Mutating a minibinder against a bacterial nuclear transport factor 2 family protein

The target, a nuclear transport factor 2 family protein or possibly one domain of it: MKRKQDQTHTKKKMKVIENYKMAIENSDENLLKEVFASQVRVEVPAGPSVDHPASTASYILSQVAKTAPGIRCDLTADAGNNWFFLCFEGELESQKLQAIDQVHLNNDGKIDHIIIYMRPIPVAQKFAEVIMQRLQPAR

The starting binder, 69 residues long: DFIEQVLENAESFAKEIPDNKKAQKILAELKSYSLDELREKYGDPEGQNFLMEMLLEIIDLYQAEKERQ

The predicted pose of the binder on its target:
């Protein structure tokens, strides 16, 4: 009984993490909204860390693959206590970047905390600048 | 420059929802200060978080109106 319930919760969590991965890779704002909690704490490598409502967090994070086209996650790790690491590789203006998203799931299986690490530092700073420039209303 | 970019983004989003009284009030409050005043008052990390939260509220109001349309 206990083992079967644990496997079901693990399978549900991995689906949420896989959906997050695909949503980032494909700039899928609606899928991000589906996996986010109502409030998401987002910590970024070059800028302030703030709490976002899901609608805003999904909009902002949907800009990641537009900023680094072709970004892909090739490694996912379950770190325990509902934390997961997703390792992304991509390019910005022909410069390679590597990022890790440290992602937390709340008790409802929704993402409520994301910590983003990125290297190398000059590319991470440029990435933050380009993201901010992309935050424009739709025409 | 973070503060300058926040002001530019806030204006761009608020312009698209001119009848949204909350968004216009937030934009007016931001524009009631000069850039130097904003840097002096909100230049530390907590102040920057506060300015980002004001921008985020305008963006959320914009997103909500776009969904209604």
């Amino acid at each position: 009984m206990k083992r079967k319930q644990d496997q079901t919760h693990t399978k549900k969590k991995m689906k949420v993490i896989e959906n997050y991965k695909m949503a980032i890779e494909n700039s899928d704002e609606n899928l991000l909204k589906e996996v986010f909690a109502s409030q998401v704490r987002v910590e970024v490598p070059a800028g302030p860390s703030v709490d976002h409502p899901a609608s805003t967090a999904s909009y902002i994070l949907s800009q990641v693959a537009k900023t680094a086209p072709g970004i892909r996650c090739d490694l996912t790790a379950d770190a325990g206590n509902n934390w997961f690491f997703l390792c992304f590789e991509g390019e910005l203006e022909s410069q390679k970047l590597q990022a890790i998203d440290q992602v937390h799931l709340n008790n409802d299986g929704k993402i409520d905390h994301i910590i983003i690490y990125m290297r190398p530092i000059p590319v991470a700073q440029k990435f933050a600048e380009v993201i901010m420039q992309r935050l424009q209303p739709a025409r | 420059d973070f503060i300058e970019q926040v002001l530019e983004n806030a204006e761009s989003f608020a312009k698209e929802i001119p009848d949204n009284k909350k968004a216009q009030k937030i934009l007016a409050e931001l524009k009631s200060y000069s850039l130097d005043e904003l840097r002096e008052k909100y230049g530390d990390p907590e102040g920057q978080n506060f300015l980002m939260e004001m921008l985020l509220e305008i963006i959320d109001l914009y997103q909500a109106e776009k969904e209604r349309q």

The site on the target includes a loop and strand around Pro48, Val50 and His52, a helix bearing Ser55, Thr56 and Tyr59, and a stretch from Met132 to Pro137. The binder meets it with helices 1 and 4. All structures here are computed, and every verdict on binding is a prediction drawn from a modeled interface, with nothing measured. Each mutant is made from the running best, initially the starting binder, and compared with it.

Asn49Asp changes a helix 4 residue that only grazes the target's Pro48, Ser49 and Val50. The mutant is predicted to grip about as tightly as the running best and is set aside. Asp49 rests against Pro48 but gains no charged partner, which may be why the added charge matters little.

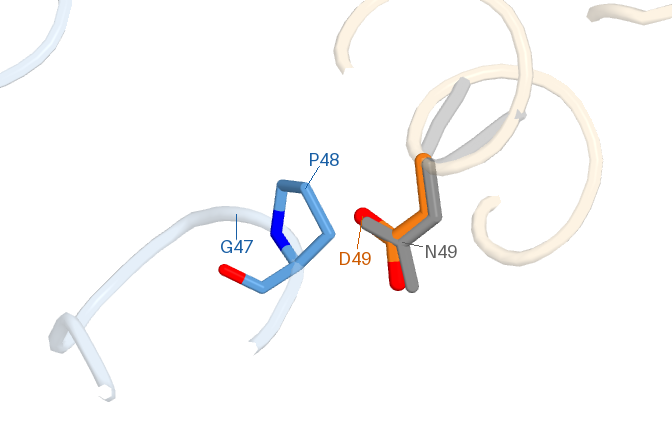
Asn49Asp near the target's Gly47 and Pro48, with the old binder laid onto the new pose, the old side chain gray, the new one orange and target residues blue. In every panel, a dashed line is a polar contact in that particular model; a bond that most other predictions lack is treated as absent in the text.

Lys66Tyr replaces a helix 4 lysine in faint contact with the target's Ala138. It makes for a far worse predicted binder and is dropped. No reliable pose emerges, and so slight an original contact does not explain the loss.

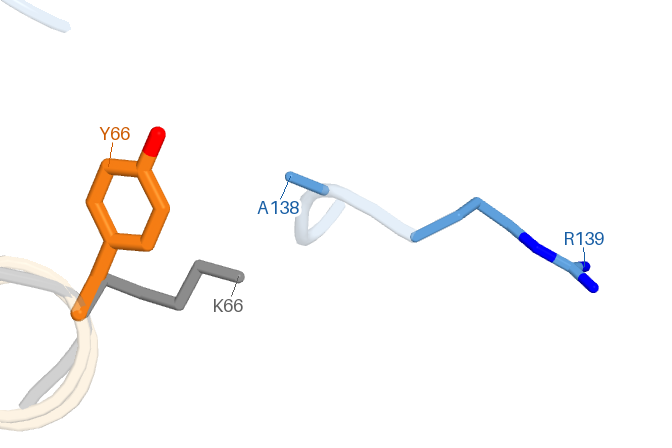
Lys66Tyr laid onto the earlier design's pose, by the target's Ala138 and Arg139.

Tyr62Leu removes a helix 4 ring that lies against the target's Pro137 and hydrogen-bonds to the backbone of Ala138. This mutant plausibly binds worse, according to the model, and is not kept. Its placement is uncertain, but leucine has neither a flat face for the proline nor a hydroxyl, and either loss could matter.

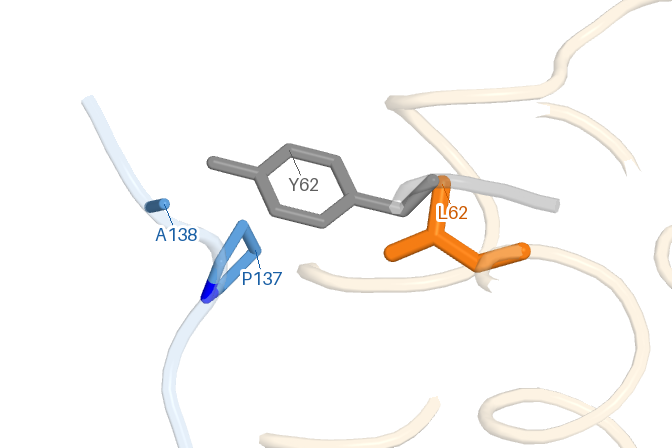
Tyr62Leu with the target's Pro137 and Ala138.

Asp60Ile alters a helix 4 residue that touches the target's Pro53 and hydrogen-bonds to Ser55. Predicted binding moves in neither direction, so Asp60 stays. Isoleucine sits against the target's Pro53 and Thr56, and that nonpolar contact perhaps offsets the missing hydrogen bond.

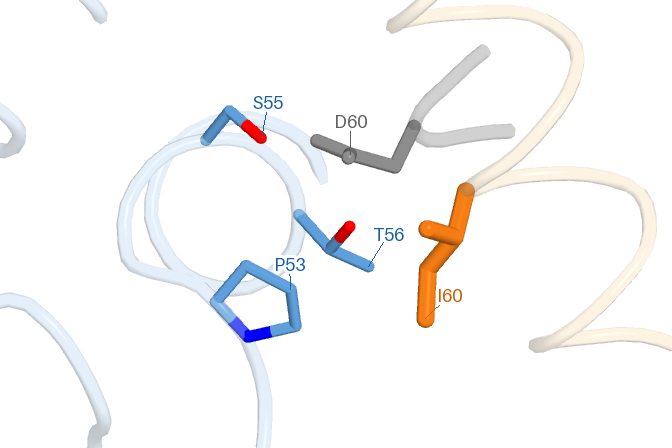
Asp60Ile with the target's Pro53, Ser55 and Thr56.

Glu67Tyr acts near the end of helix 4, where glutamate forms a salt bridge with the target's Lys33. The mutant is expected to bind as before and is not adopted. Tyrosine hydrogen-bonds to the target's Glu29 and leans on Lys33 and Ser55. Either these contacts replace the salt bridge or it was worth little.

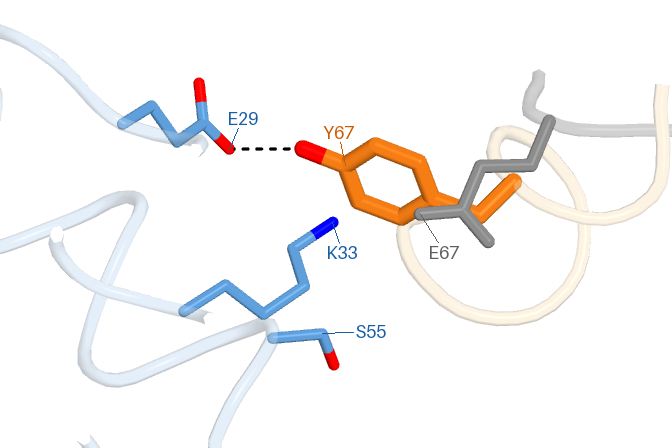
Glu67Tyr with the target's Glu29, Lys33 and Ser55.

Asn9Tyr exchanges a helix 1 residue that hydrogen-bonds to the backbone of the target's Met132. The modeled grip is about as tight as that of the running best, which stands. The ring covers the target's Met132 and Gln133, apparently an even trade of a polar bond for surface contact.

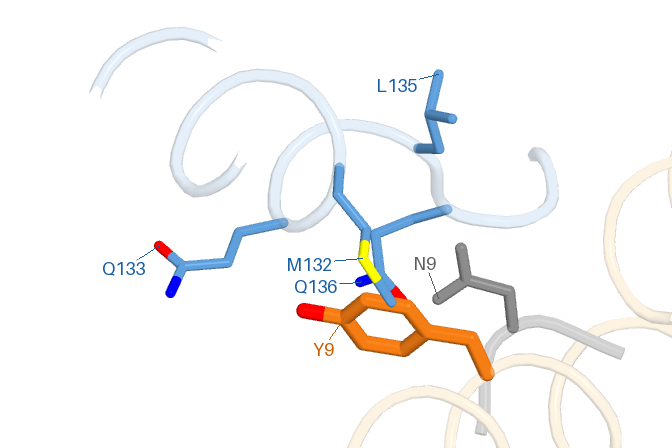
Asn9Tyr with the target's Met132, Gln133, Leu135 and Gln136.

Gln63Arg lengthens a helix 4 side chain that just reaches the target's Glu29 and Tyr59. It makes for an essentially unchanged binder in the prediction and is left behind. Arginine forms a salt bridge with the target's Glu29, hydrogen-bonds to the Ser55 backbone and lies along Tyr59. The cost of fixing a long, flexible side chain and stripping its water may cancel these gains.

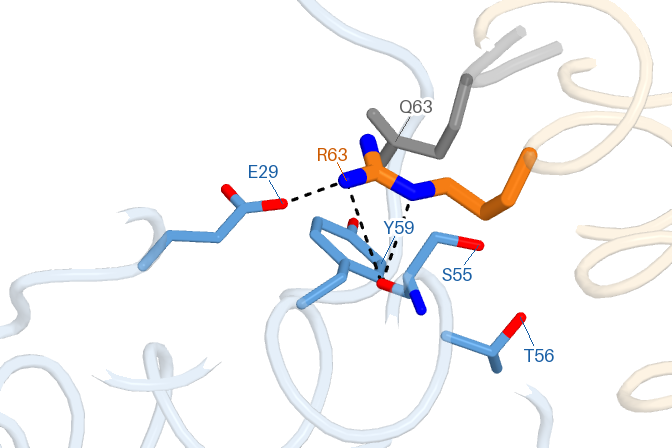
Gln63Arg with the target's Glu29, Ser55, Thr56 and Tyr59.

Leu56Lys changes a helix 4 leucine nestled against the target's Val50, His52 and Thr56. The model has this mutant binding far worse, and it is discarded. No trustworthy pose is found. A likely reason is that lysine brings a charge to a spot that suits a hydrocarbon side chain.

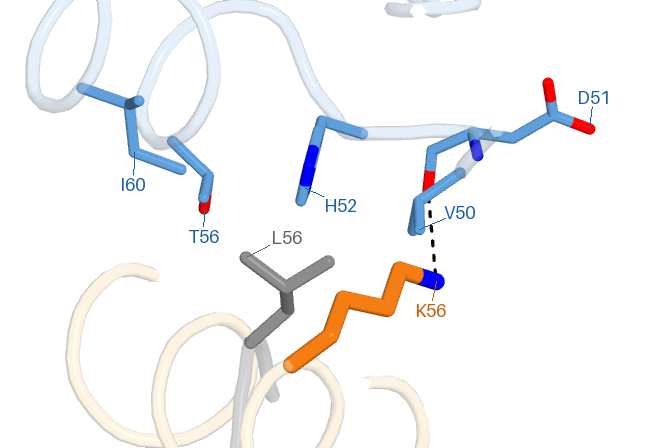
Leu56Lys with the target's Val50, Asp51, His52, Thr56 and Ile60.

Lys66Phe returns to the lysine that brushes the target's Ala138. The predicted direction is steeply downward, and Lys66 stays. Again the model cannot settle on a pose. Since phenylalanine fares like tyrosine, the hydroxyl is probably not at fault. A rigid ring may crowd the target's tail, or the lysine's charge may matter, but the contacts cannot say which.

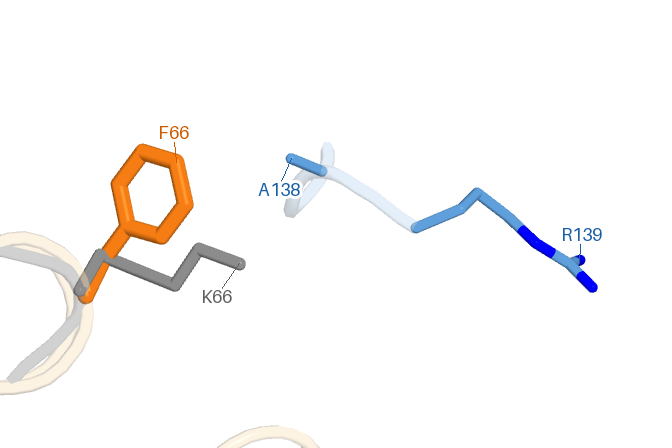
Lys66Phe laid onto the earlier design's pose, by the target's Ala138 and Arg139.

Glu67Arg reverses the charge of the residue paired with the target's Lys33. The mutant is computed to bind much as before and is passed over. Arginine puts a positive charge close to that lysine with no evident penalty, suggesting that the glutamate's salt bridge contributes little, as is common where water screens the charges.

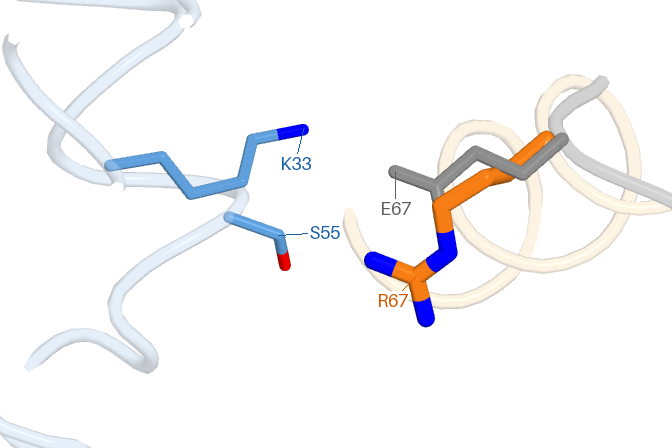
Glu67Arg with the target's Lys33 and Ser55.

Glu67Leu puts a nonpolar side chain in place of the same partner of the target's Lys33. Its predicted grip roughly matches that of the running best, which is retained. Leucine makes only glancing contact with the target's Ser55, further evidence that this design can do without the salt bridge.

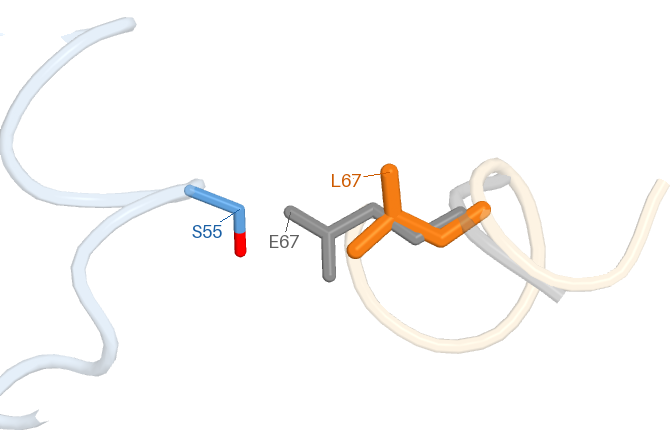
Glu67Leu by the target's Ser55, with the old binder laid onto the new pose.

Glu67Asp shortens the acid facing the target's Lys33 by one carbon. It makes for a better predicted binder and becomes the running best. The salt bridge persists while contacts shift elsewhere. The binder's Val6 now meets the target's Met132, and its Asn49 and Met52 meet Pro48, while its Leu56 leaves Thr56 and its Asp60 lets go of Ser55. The shorter acid may allow better seating, but similar shifts appear in neutral mutants, so the contacts leave the gain unexplained.

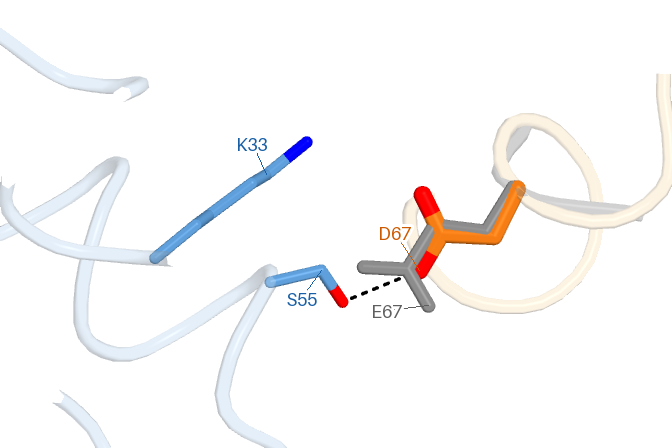
Glu67Asp with the target's Lys33 and Ser55, the old binder laid onto the new pose.

Gln63His changes a glutamine that, in the new running best, rests on the target's Ser55. The model indicates far better binding, and the mutation is carried forward alongside Glu67Asp. Histidine fits against the target's Ser55, Thr56 and Tyr59 and hydrogen-bonds to Thr56. A compact ring probably suits this helix surface because it offers both a flat face and a polar nitrogen, with less flexibility to lose than glutamine or arginine.

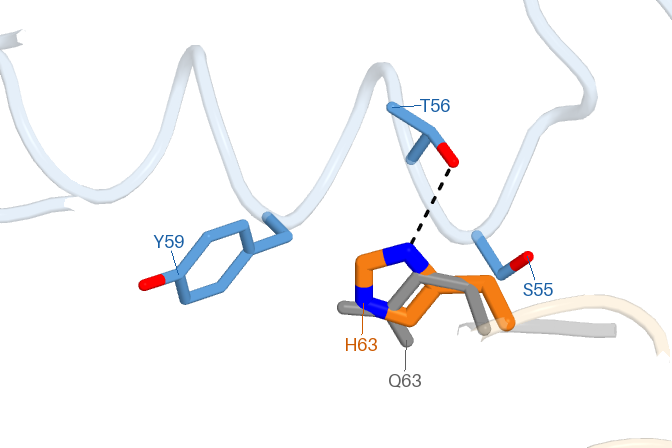
Gln63His with the target's Ser55, Thr56 and Tyr59.

Phe2His swaps a ring at the start of helix 1 that now lies against the target's Met132. Predicted binding goes down, and Phe2 stays. Histidine contacts the target's Glu129 instead, suggesting that the more polar ring is a poorer partner for methionine.

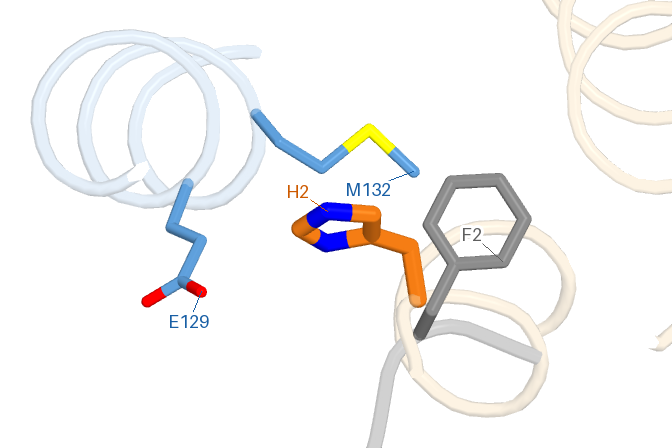
Phe2His with the target's Glu129 and Met132.

Asp67Asn removes the charge from an aspartate that, with His63 present, hydrogen-bonds to the target's Ser55. The mutant is expected to bind far more loosely and is rejected. Asparagine only skims the target's Lys33. The binder's Asp60 also loses a hydrogen bond to the target's His52, and its His63 loses close contact with Thr56. The carboxylate, a stronger acceptor than an amide, may steady this part of helix 4. Uncharged residues were tolerated here earlier, so any such need seems specific to the newer design.

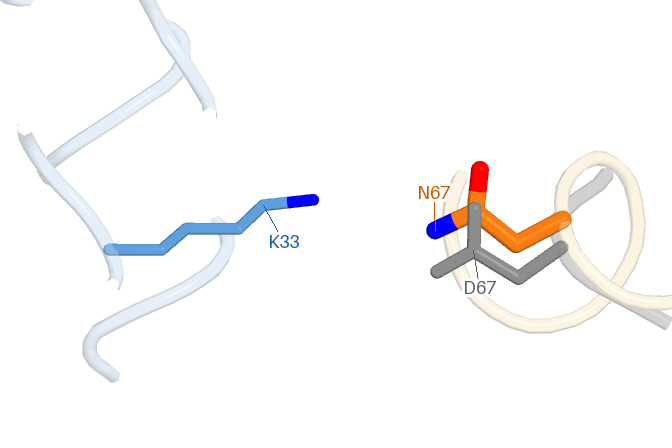
Asp67Asn by the target's Lys33, with the old binder laid onto the new pose.

Phe13Trp enlarges a helix 1 ring set against the target's Leu135, Gln136 and Pro137. The mutant is predicted to grip more tightly and takes over as the running best. Tryptophan keeps those contacts, reaches the target's Tyr59 and hydrogen-bonds to the Leu135 backbone, as the binder's Asn9 now does too. The broader ring and its NH donor seem to outweigh the loss of the contacts between the binder's Tyr62 and the target's Pro137 and Ala138.

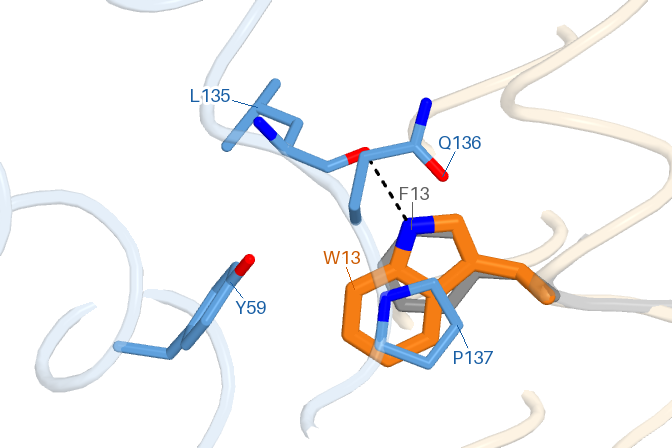
Phe13Trp with the target's Tyr59, Leu135, Gln136 and Pro137.

Leu56Gln puts an amide where leucine now leans on the target's His52. It makes for a far worse binder in the model and is not kept. Glutamine still touches His52 and even adds a hydrogen bond to it. Taken with the lysine mutant, this suggests that the position needs nonpolar bulk, for which a hydrogen bond is a poor substitute.

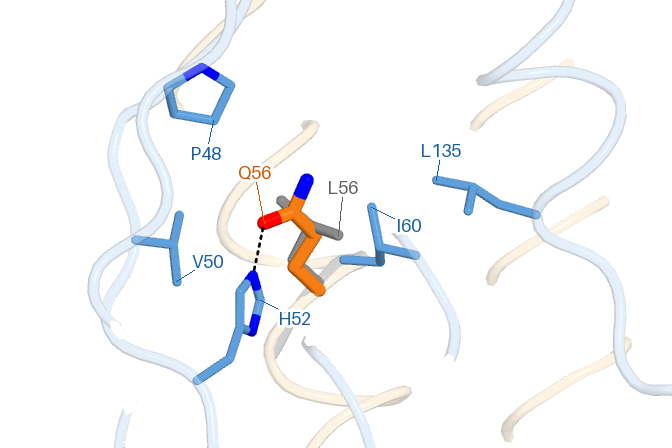
Leu56Gln with the target's Pro48, Val50, His52, Ile60 and Leu135.

Ile59Met unbranches a helix 4 side chain in contact with the target's Leu135. The mutant plausibly binds the same, by the prediction, so Ile59 remains. Methionine extends to the target's Thr56, Tyr59 and Ile60 as well as Leu135, while the binder's Phe2 slips off Met132. That loss, or methionine's flexibility, may offset the wider contact.

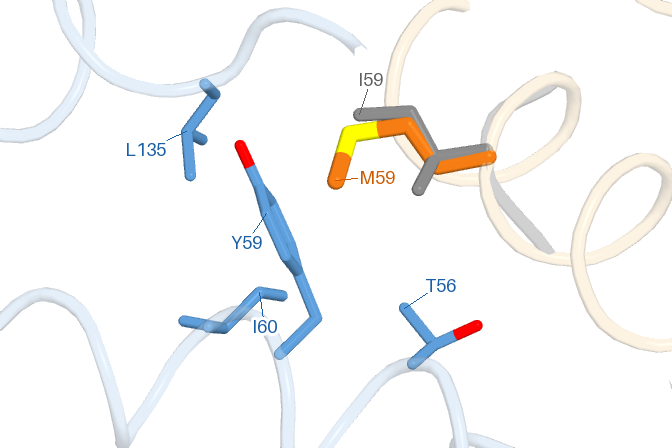
Ile59Met with the target's Thr56, Tyr59, Ile60 and Leu135.

Phe2His is now made in the design carrying Trp13, where phenylalanine still rests on the target's Met132. Predicted binding falls sharply, and the mutant is dropped. Histidine lies against the target's Glu129 and Gln133. The binder's Gln5 also leaves Met132, and its Asn9 trades a hydrogen bond to Gln136 for one to the Gln133 backbone. Both tests suggest that a nonpolar ring here helps hold helix 1 in position.

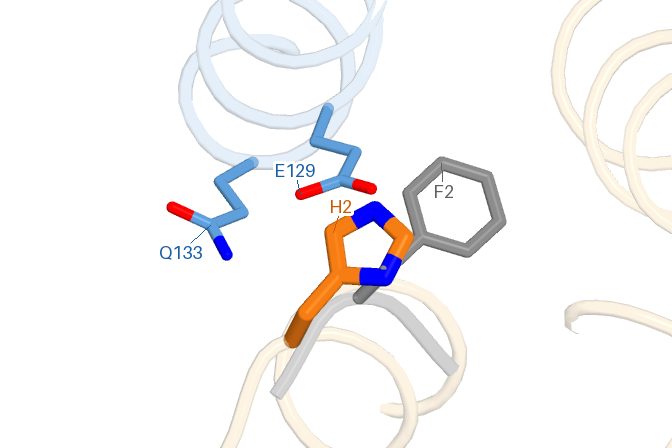
Phe2His with the target's Glu129 and Gln133, the old binder laid onto the new pose.

The best design overall is Phe13Trp/Gln63His/Glu67Asp, which has a confidently modeled interface and is predicted to bind far better than the start.

Its sequence: DFIEQVLENAESWAKEIPDNKKAQKILAELKSYSLDELREKYGDPEGQNFLMEMLLEIIDLYHAEKDRQ

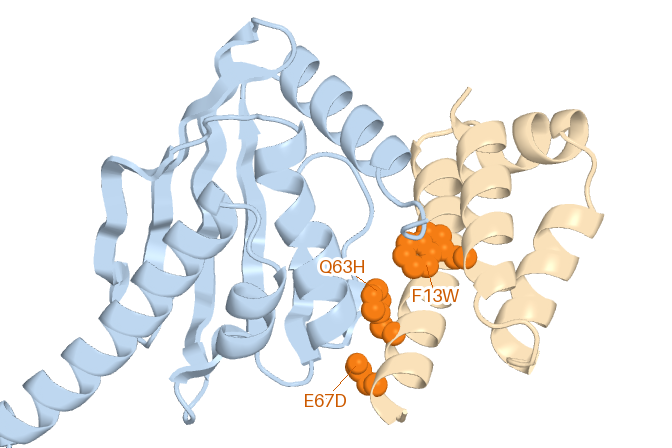
The whole final complex, with the target pale blue, the binder pale orange and side chains that differ from the start as orange spheres.

On helix 1, the predictions favor a nonpolar ring at binder position 2 against the target's Met132, and tryptophan at 13 to span the target's Tyr59 and Leu135 to Pro137 while donating a backbone hydrogen bond. The binder's Asn9 adds hydrogen bonds along the same stretch, though tyrosine did about as well in the starting design.

On helix 4, they favor leucine at binder position 56 beside the target's His52, and histidine at 63 against the target's Ser55, Thr56 and Tyr59, the largest predicted gain. With that histidine present, position 67 prefers aspartate, bonded to the target's Ser55. Binder positions 49, 59 and 60 each tolerated the one alternative tried.

The predictions argue against lysine or glutamine at binder position 56, histidine at 2, tyrosine or phenylalanine at 66, and asparagine in place of Asp67. Leucine at 62 also fared worse, though it was tested only in the starting design. Added contacts alone are an unreliable guide, since a new salt bridge at 63 brought no predicted gain and a new hydrogen bond at 56 came with a large predicted loss.